A helical minibinder against a leucine-rich repeat protein from Skeletonema marinoi

A phenylalanine stood out on the target's loops, where both helices of the starting binder met its ring. Around it lay small residues, further aromatics and a rim of charges. The target was a leucine-rich repeat domain-containing protein from Skeletonema marinoi, or possibly one domain of it. All structures and binding effects here were model predictions, and experiments might disagree.

Target sequence: MIAAEYFTYTGRDDDIIPHDVTRVRVHKSVKVIPRRAFYGRRNIKEVVCDVGVETIEEEAFFGCISLRRLIMPGVKVVSDGAFCGCKALRYVECGELEIIGRSAFGGCKSLRSIDLPSAQIVKLFAFDWCEALANTKHSIAAY

Starting binder, 64 residues: MNSSSSSKVKEKKIKEIRKLLKDWFKLFDKLMSDDGDDDDDDEDDIDFLVDLWRAIKDLLDKVV

Structure prediction before any mutation:
Amino acid sequence: MIAAEYFTYTGRDDDIIPHDVTRVRVHKSVKVIPRRAFYGRRNIKEVVCDVGVETIEEEAFFGCISLRRLIMPGVKVVSDGAFCGCKALRYVECGELEIIGRSAFGGCKSLRSIDLPSAQIVKLFAFDWCEALANTKHSIAAY
Amino acid sequence: MNSSSSSKVKEKKIKEIRKLLKDWFKLFDKLMSDDGDDDDDDEDDIDFLVDLWRAIKDLLDKVV
Repeated sequence: MIAAEYFTYTGRDDDIIPHDVTRVRVHKSVKVIPRRAFYGRRNIKEVVCDVGVETIEEEAFFGCISLRRLIMPGVKVVSDGAFCGCKALRYVECGELEIIGRSAFGGCKSLRSIDLPSAQIVKLFAFDWCEALANTKHSIAAY
Repeated sequence: MNSSSSSKVKEKKIKEIRKLLKDWFKLFDKLMSDDGDDDDDDEDDIDFLVDLWRAIKDLLDKVV
């Protein structure tokens, strides 16, 4: 029997991430997840970033429709559209997050709360169509 | 918000752009929730969707 396996993203690999990947671990050598690195990946359910990951670039997880759990404890910047269309996203750890781009979590319909203790800039539409979030007493989305 | 004419014009434009984005999300839901397993169409669909989304974002950037 095989436990759920993680694909380890290292950022230095020229190889394309396999389409059937469901769980991603972002290696400590990665400071920046680049633009569109995982965009349109329909099967990714979980992303776990090493604490050393600081930036998620534009559209990096755009359209990851099955992503449910996102662990990014050291990330300070989430750029425009980074998690746009992640409609299954339910759990986010992001205690260091300072800057949230336009539509960065747009359409995260399943997101019930998000703690943003370090947030400094929350750009317009960052949480648009996060309908479950609008129904929770609180977490404050500042937009 | 309610304190100036300039704020009101900007609010109206943002409301129009929000409507465009709402329509975009409807299209996104249709194309990305497809039961099909066509690999080629999936790449074309996401590329089209992200390009259209970026055009809407560019409109927003001009307002704000």

That phenylalanine was target F62. The binder's first helix ran from target L124 and F125 past W129 to I65, while its second crossed Y39, E59, D80 and R102. Each mutant was built on the best design so far, the incumbent, and compared with it. Mutations always refer to the binder, and the partners named for them belong to the target.

I46M+V50F changed the second helix, where I46 lay against target Y39, G40 and F62, and V50 against R36, E59 and F62. The pair was likely an improvement in predicted binding and became the incumbent. M46 added G63 and a backbone hydrogen bond to Y39, and F50 also reached Y39. A longer flexible chain and a broad ring probably covered this aromatic patch more fully, though neither was tried alone.

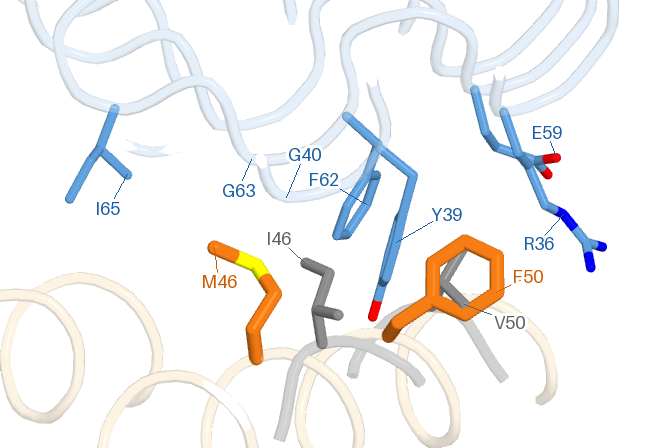
I46M+V50F near target Y39 and F62, with old side chains gray, new ones orange and target residues blue. In every panel, a dashed line is a polar contact in that particular model; the text goes by what most predictions agree on, which may be fewer bonds.

L21I+S33G+E43F+F50L altered L21, which rested on target F125 and W129, and the newly installed F50. S33 and E43 only grazed K87 and R42, respectively. In the model, this mutant looked like a far worse binder than the incumbent. I21 lost W129, L50 lost R36 and E59, and F43 settled against H19. Thinner packing on both helices was a plausible cause.

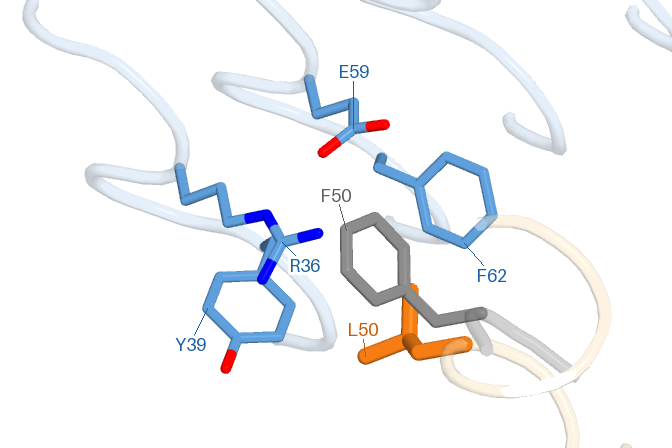
F50L beside target R36, Y39, E59 and F62.

I17K+R18E+L21Q+F50Y changed F50 together with the residues around target F125: I17 brushed it, R18 and L21 lay on it and on W129, and R18 formed a salt bridge with D128. The mutant was predicted to weaken binding sharply. Y50 hydrogen-bonded to R35 and E59, and Q21 to S103, but the D128 bridge and Q21's aromatic packing were gone. New hydrogen bonds apparently could not repay a more polar face and an acid placed near D128.

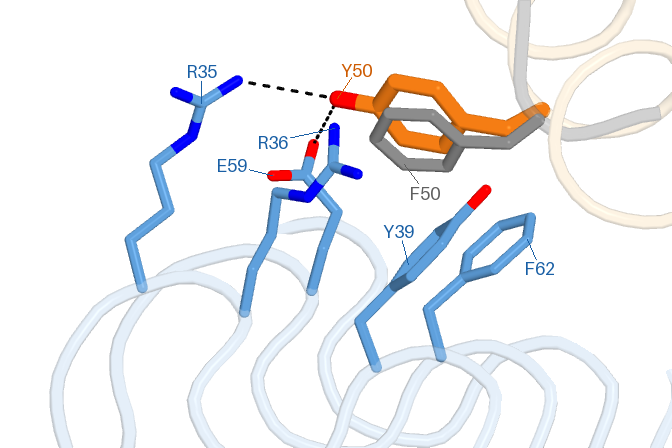
F50Y with target R35, R36, Y39, E59 and F62.

R18K+F25L+D29H+M46H replaced M46, the salt-bridge partners of target D128 and K109, and F25, whose ring lay across C84, G106, G107 and W129. I read the prediction as a heavy loss for binding. No reliable complex emerged, so there were no new contacts to inspect. Glycines leave backbone exposed for a flat ring to cover, which leucine may have done poorly, but any of the mutations could have contributed.

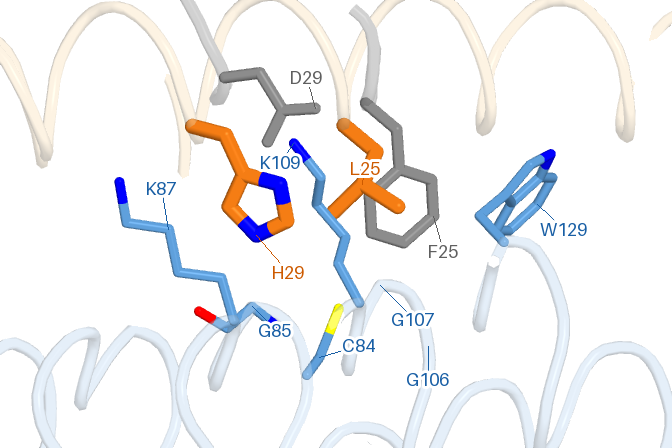
F25L+D29H near target C84, G106, G107, K109 and W129.

K22R+D42A involved K22, which leaned on target W129, and binder D42, which lay against target R42. The computed verdict was essentially no change in binding. R22 kept W129 and added a salt bridge to D128, while A42 still touched R42. An exposed salt bridge competes with water, which may explain the lack of benefit. The pair was not retained.

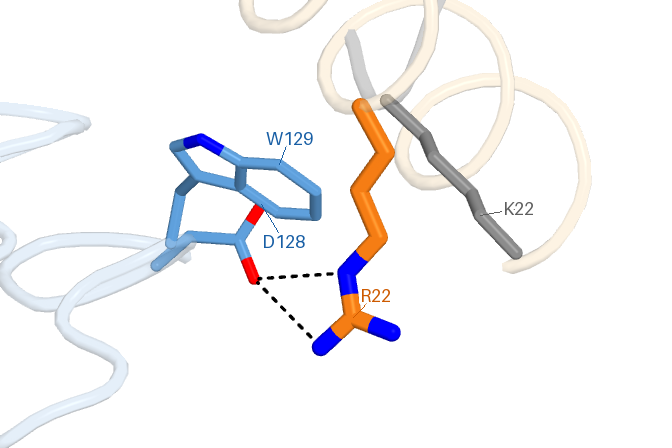
K22R next to target D128 and W129.

M46V+L60W changed M46, on the target's Y39 and F62 patch, and L60, which sat against R102 and F125. The modelled binder came out much looser than the incumbent. W60 kept its neighbors and added L124, but V46 held no lasting contact. Valine was probably too short to reach the patch, although a cost from the bulky tryptophan could not be excluded.

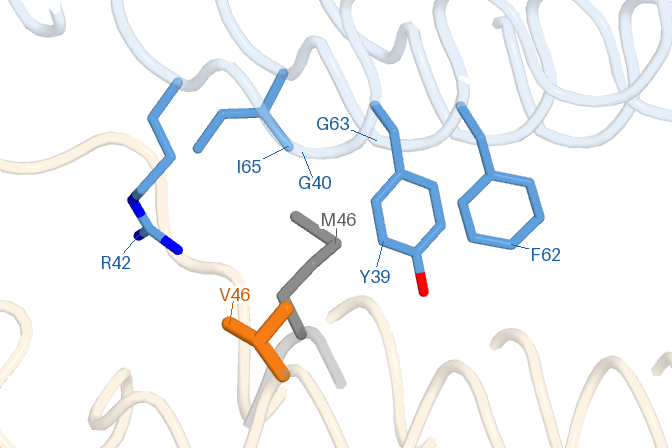
M46V facing target Y39, G40, F62 and G63.

K22R+D42A+E43D+D44R revisited the earlier pair and added E43, which skimmed target R42, and D44, which had no stable partner. It was a likely improvement in computed binding, and all four mutations were carried forward. R22 again bridged to D128, D43 formed a salt bridge with R42, and R44 stayed off the target. Since K22R+D42A alone had been neutral, the additions appeared to matter. The shorter acid may have met R42 better, or R44 may have eased repulsion within a very acidic stretch of the binder.

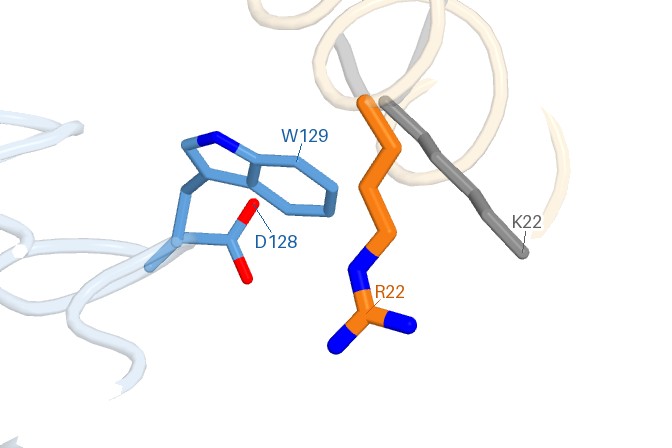
K22R with target D128 and W129.

D38S+R54K paired a loop residue lacking steady contacts with R54, which bridged to target E59 while sitting near the like-charged R36. The mutant looked neither better nor worse than the incumbent in the prediction and was set aside. S38 remained unengaged, and K54 lost the bridge but stayed near R36. That bridge was perhaps worth little amid such mixed charges.

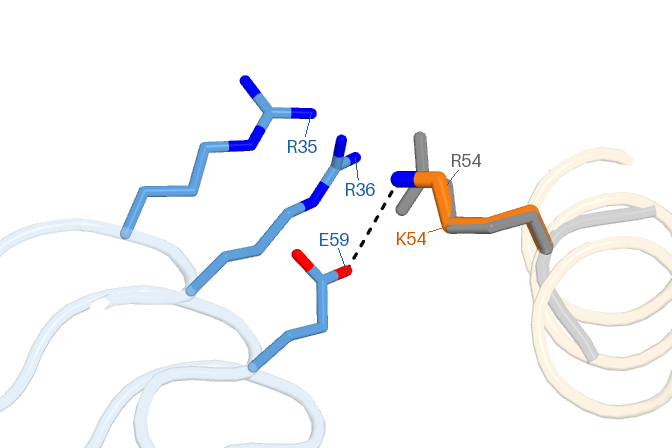
R54K among target R35, R36 and E59.

I14M+W24V altered the first helix, where I14 touched target L124 and F125, and W24 covered F62 and C84. Binding was predicted to weaken greatly. M14 kept only F125, and V24 no longer engaged the target. Stripping a large ring from the central hydrophobic surface seemed the likelier cause, though it was not isolated.

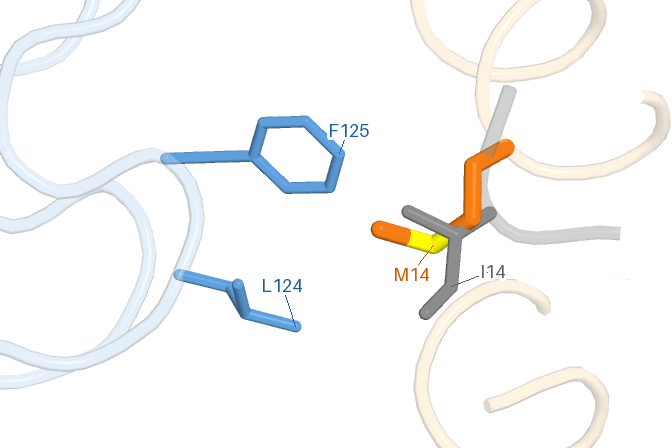
I14M beside target L124 and F125.

R18P+M46N replaced R18, which lay on target F125 and bridged to D128, and M46, by now touching Y39, G40, R42, F62 and G63. To my eye, the computed result was a severe loss for binding. The model could not place the binder with confidence. Proline probably disrupted the first helix, while asparagine offered little to a patch that had suited methionine.

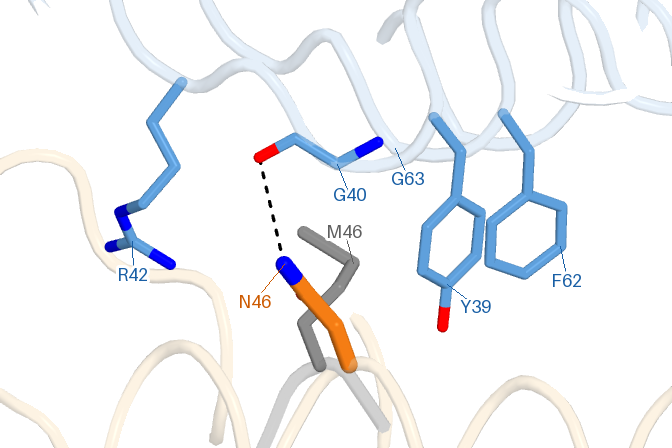
M46N near target Y39, G40, R42, F62 and G63.

K26P+F28M+D29A+D47R changed K26 on target W129, F28 on I65 and G85, D29 in its salt bridge with K109, and D47 in its hydrogen bond to Y39. The forecast was a much worse binder. The binding arrangement was too uncertain to read. A proline within the helix was one suspect, and removing acids from beside a largely basic rim was another.

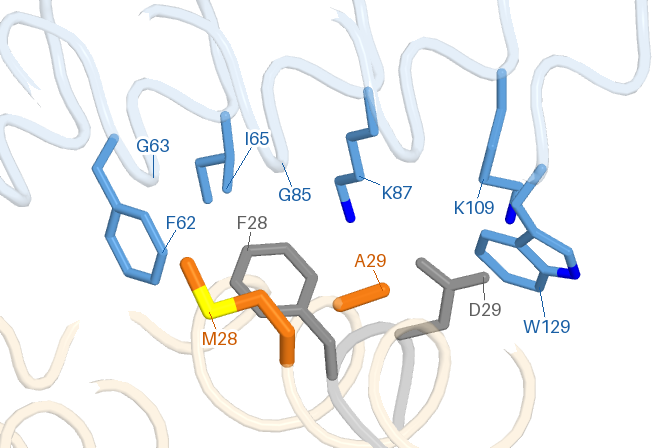
F28M+D29A around target I65, G85 and K109.

F25Q+M32W+K57N+V64E altered F25 on the target's glycine patch, M32 against I65 and K87, K57 in a salt bridge with D80, and terminal V64, which brushed R102 and L124. The predicted complex was far looser than the incumbent's. Q25 retained only W129, N57 lost D80, and E64 had no steady partner. W32 gained G40, R42 and a hydrogen bond to the G63 backbone, but this probably failed to offset uncovering C84, G106 and G107.

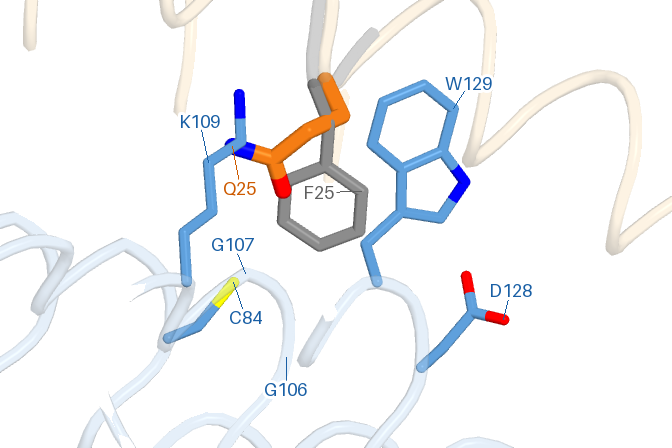
F25Q with target C84, G106, G107 and W129.

V9I+L52I changed one residue in each helix, neither in steady contact with the target. It was likely a wash for predicted binding, and the incumbent stayed. Both isoleucines remained out of contact, as might be expected of conservative swaps away from the interface.

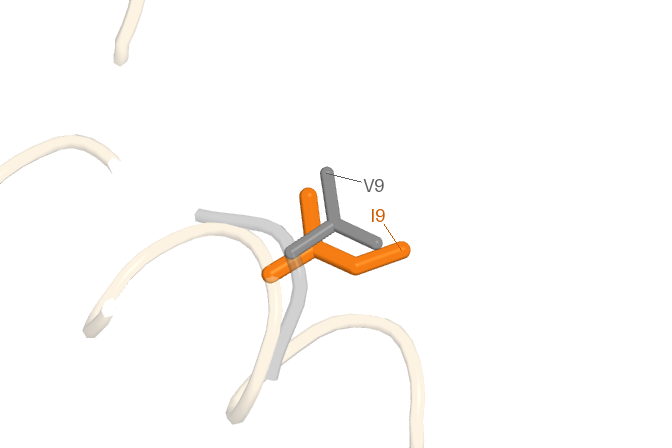
V9I, with no target residue close enough to be drawn.

M46Y+W53N replaced M46 and W53, whose ring spanned target E59, F62, G81, C84 and S103. As modelled, it looked like a far poorer binder than the incumbent. Y46 touched only R42, N53 only F62, and binder K57 lost its bridge to D80. Rigid tyrosine seemed unable to follow methionine's path, and asparagine was probably too small to stand in for tryptophan.

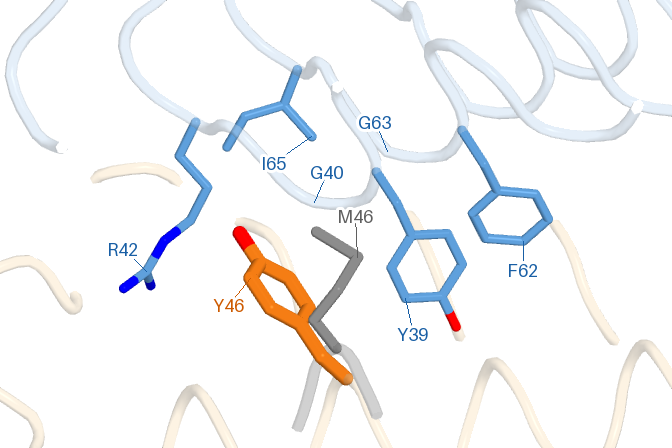
M46Y near target Y39, R42 and F62.

S4T+K57M combined S4, which had no stable target contact, with K57, the partner of target D80. Binding was predicted to stay about the same, so neither was kept. T4 remained free, M57 merely brushed R102 and S103, and binder W53 gained a hydrogen bond to S103. The D80 bridge thus appeared dispensable, which also pointed away from its loss as the main problem in the K57N mutant.

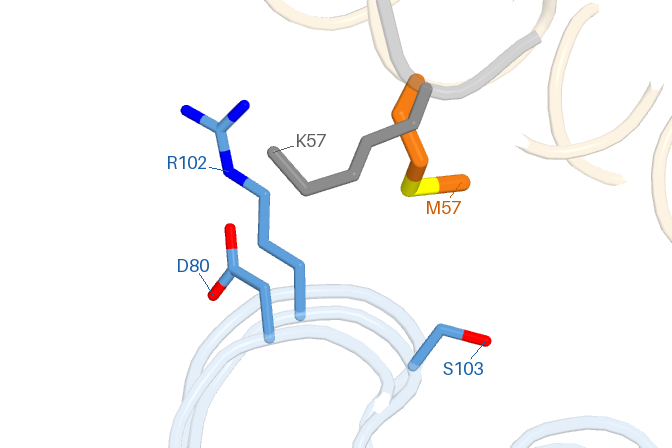
K57M beside target D80, R102 and S103.

I17T+F28Y+F50N+L60K made four hydrophobic residues more polar: I17 at the edge of target F125, F28 on I65 and G85, F50 on the Y39 and F62 patch, and L60 on R102 and F125. I took the prediction as a loss for binding. Y28 hydrogen-bonded to the G85 backbone and N50 to R36, while T17 packed against F125. However, N50 lost E59, and K60 left F125 and put a positive charge near R102. Reduced hydrophobic cover and repulsion probably outweighed the new bonds.

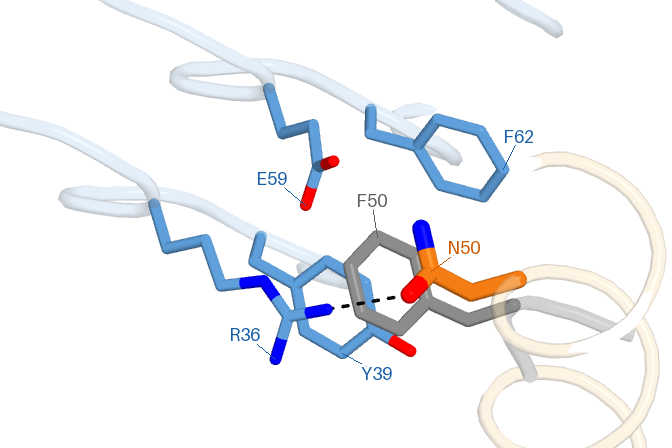
F50N with target R36, Y39, E59 and F62.

S5K+K13E changed the charges early in the first helix, at positions with no lasting target contact. The model's answer was no real change in binding, and the incumbent stood. Neither new residue found a partner, presumably because both were out of the target's reach.

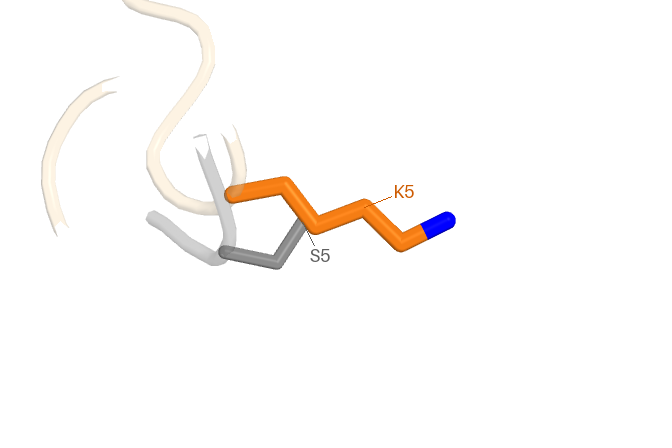
S5K, with no target residue near enough to show.

D39E+F50L+K57Y+D61N altered F50 along with D39, K57 and D61, which formed salt bridges with target R42, D80 and R102, respectively. The binder was computed to be looser than the incumbent. E39 kept its bridge, L50 kept all of F50's partners this time, and Y57 and N61 hydrogen-bonded to D80 and R102. The contacts did not clearly explain the drop, though leucine's smaller surface or the lost charge at 61 may have contributed.

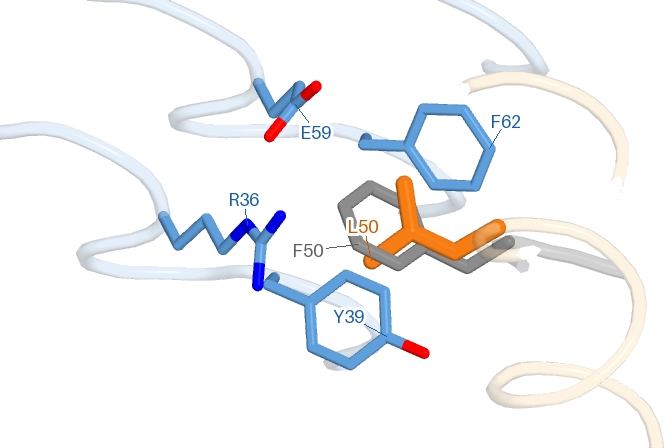
F50L among target R36, Y39, E59 and F62.

The best design overall was the start plus K22R+D42A+E43D+D44R+I46M+V50F. It was predicted to bind better than the start, with a confidently modelled interface.

Final binder: MNSSSSSKVKEKKIKEIRKLLRDWFKLFDKLMSDDGDDDDDADRDMDFLFDLWRAIKDLLDKVV

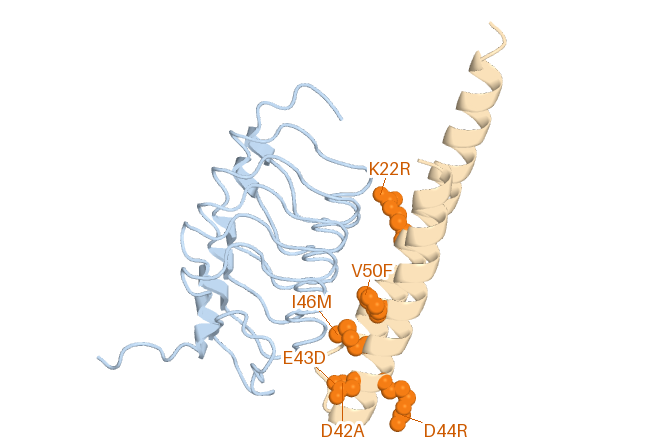
The whole final complex, with the target pale blue, the binder pale orange and side chains that differ from the start as orange spheres.

The predictions favored broad hydrophobic cover of target F62 and the small residues nearby. That meant large aromatics at binder positions 24, 25, 50 and 53, and a long, flexible methionine at 46. F28 and M32 covered target I65, while I14, L21 and L60 supplied aliphatic packing around F125. Because mutations came in groups, these preferences remained inferences.

At the rim, the favored design placed arginines at 18 and 22 toward target D128, and acids at 29 toward K109, at 39 and 43 toward R42, and at 61 toward R102. The salt bridges from 54 and 57 seemed optional, and the changes tried at 4, 5, 9, 13, 38 and 52 made little difference. The predictions argued against prolines in the first helix, small or polar replacements in the hydrophobic center, like charges facing target D128 or R102, and trading packing for extra hydrogen bonds.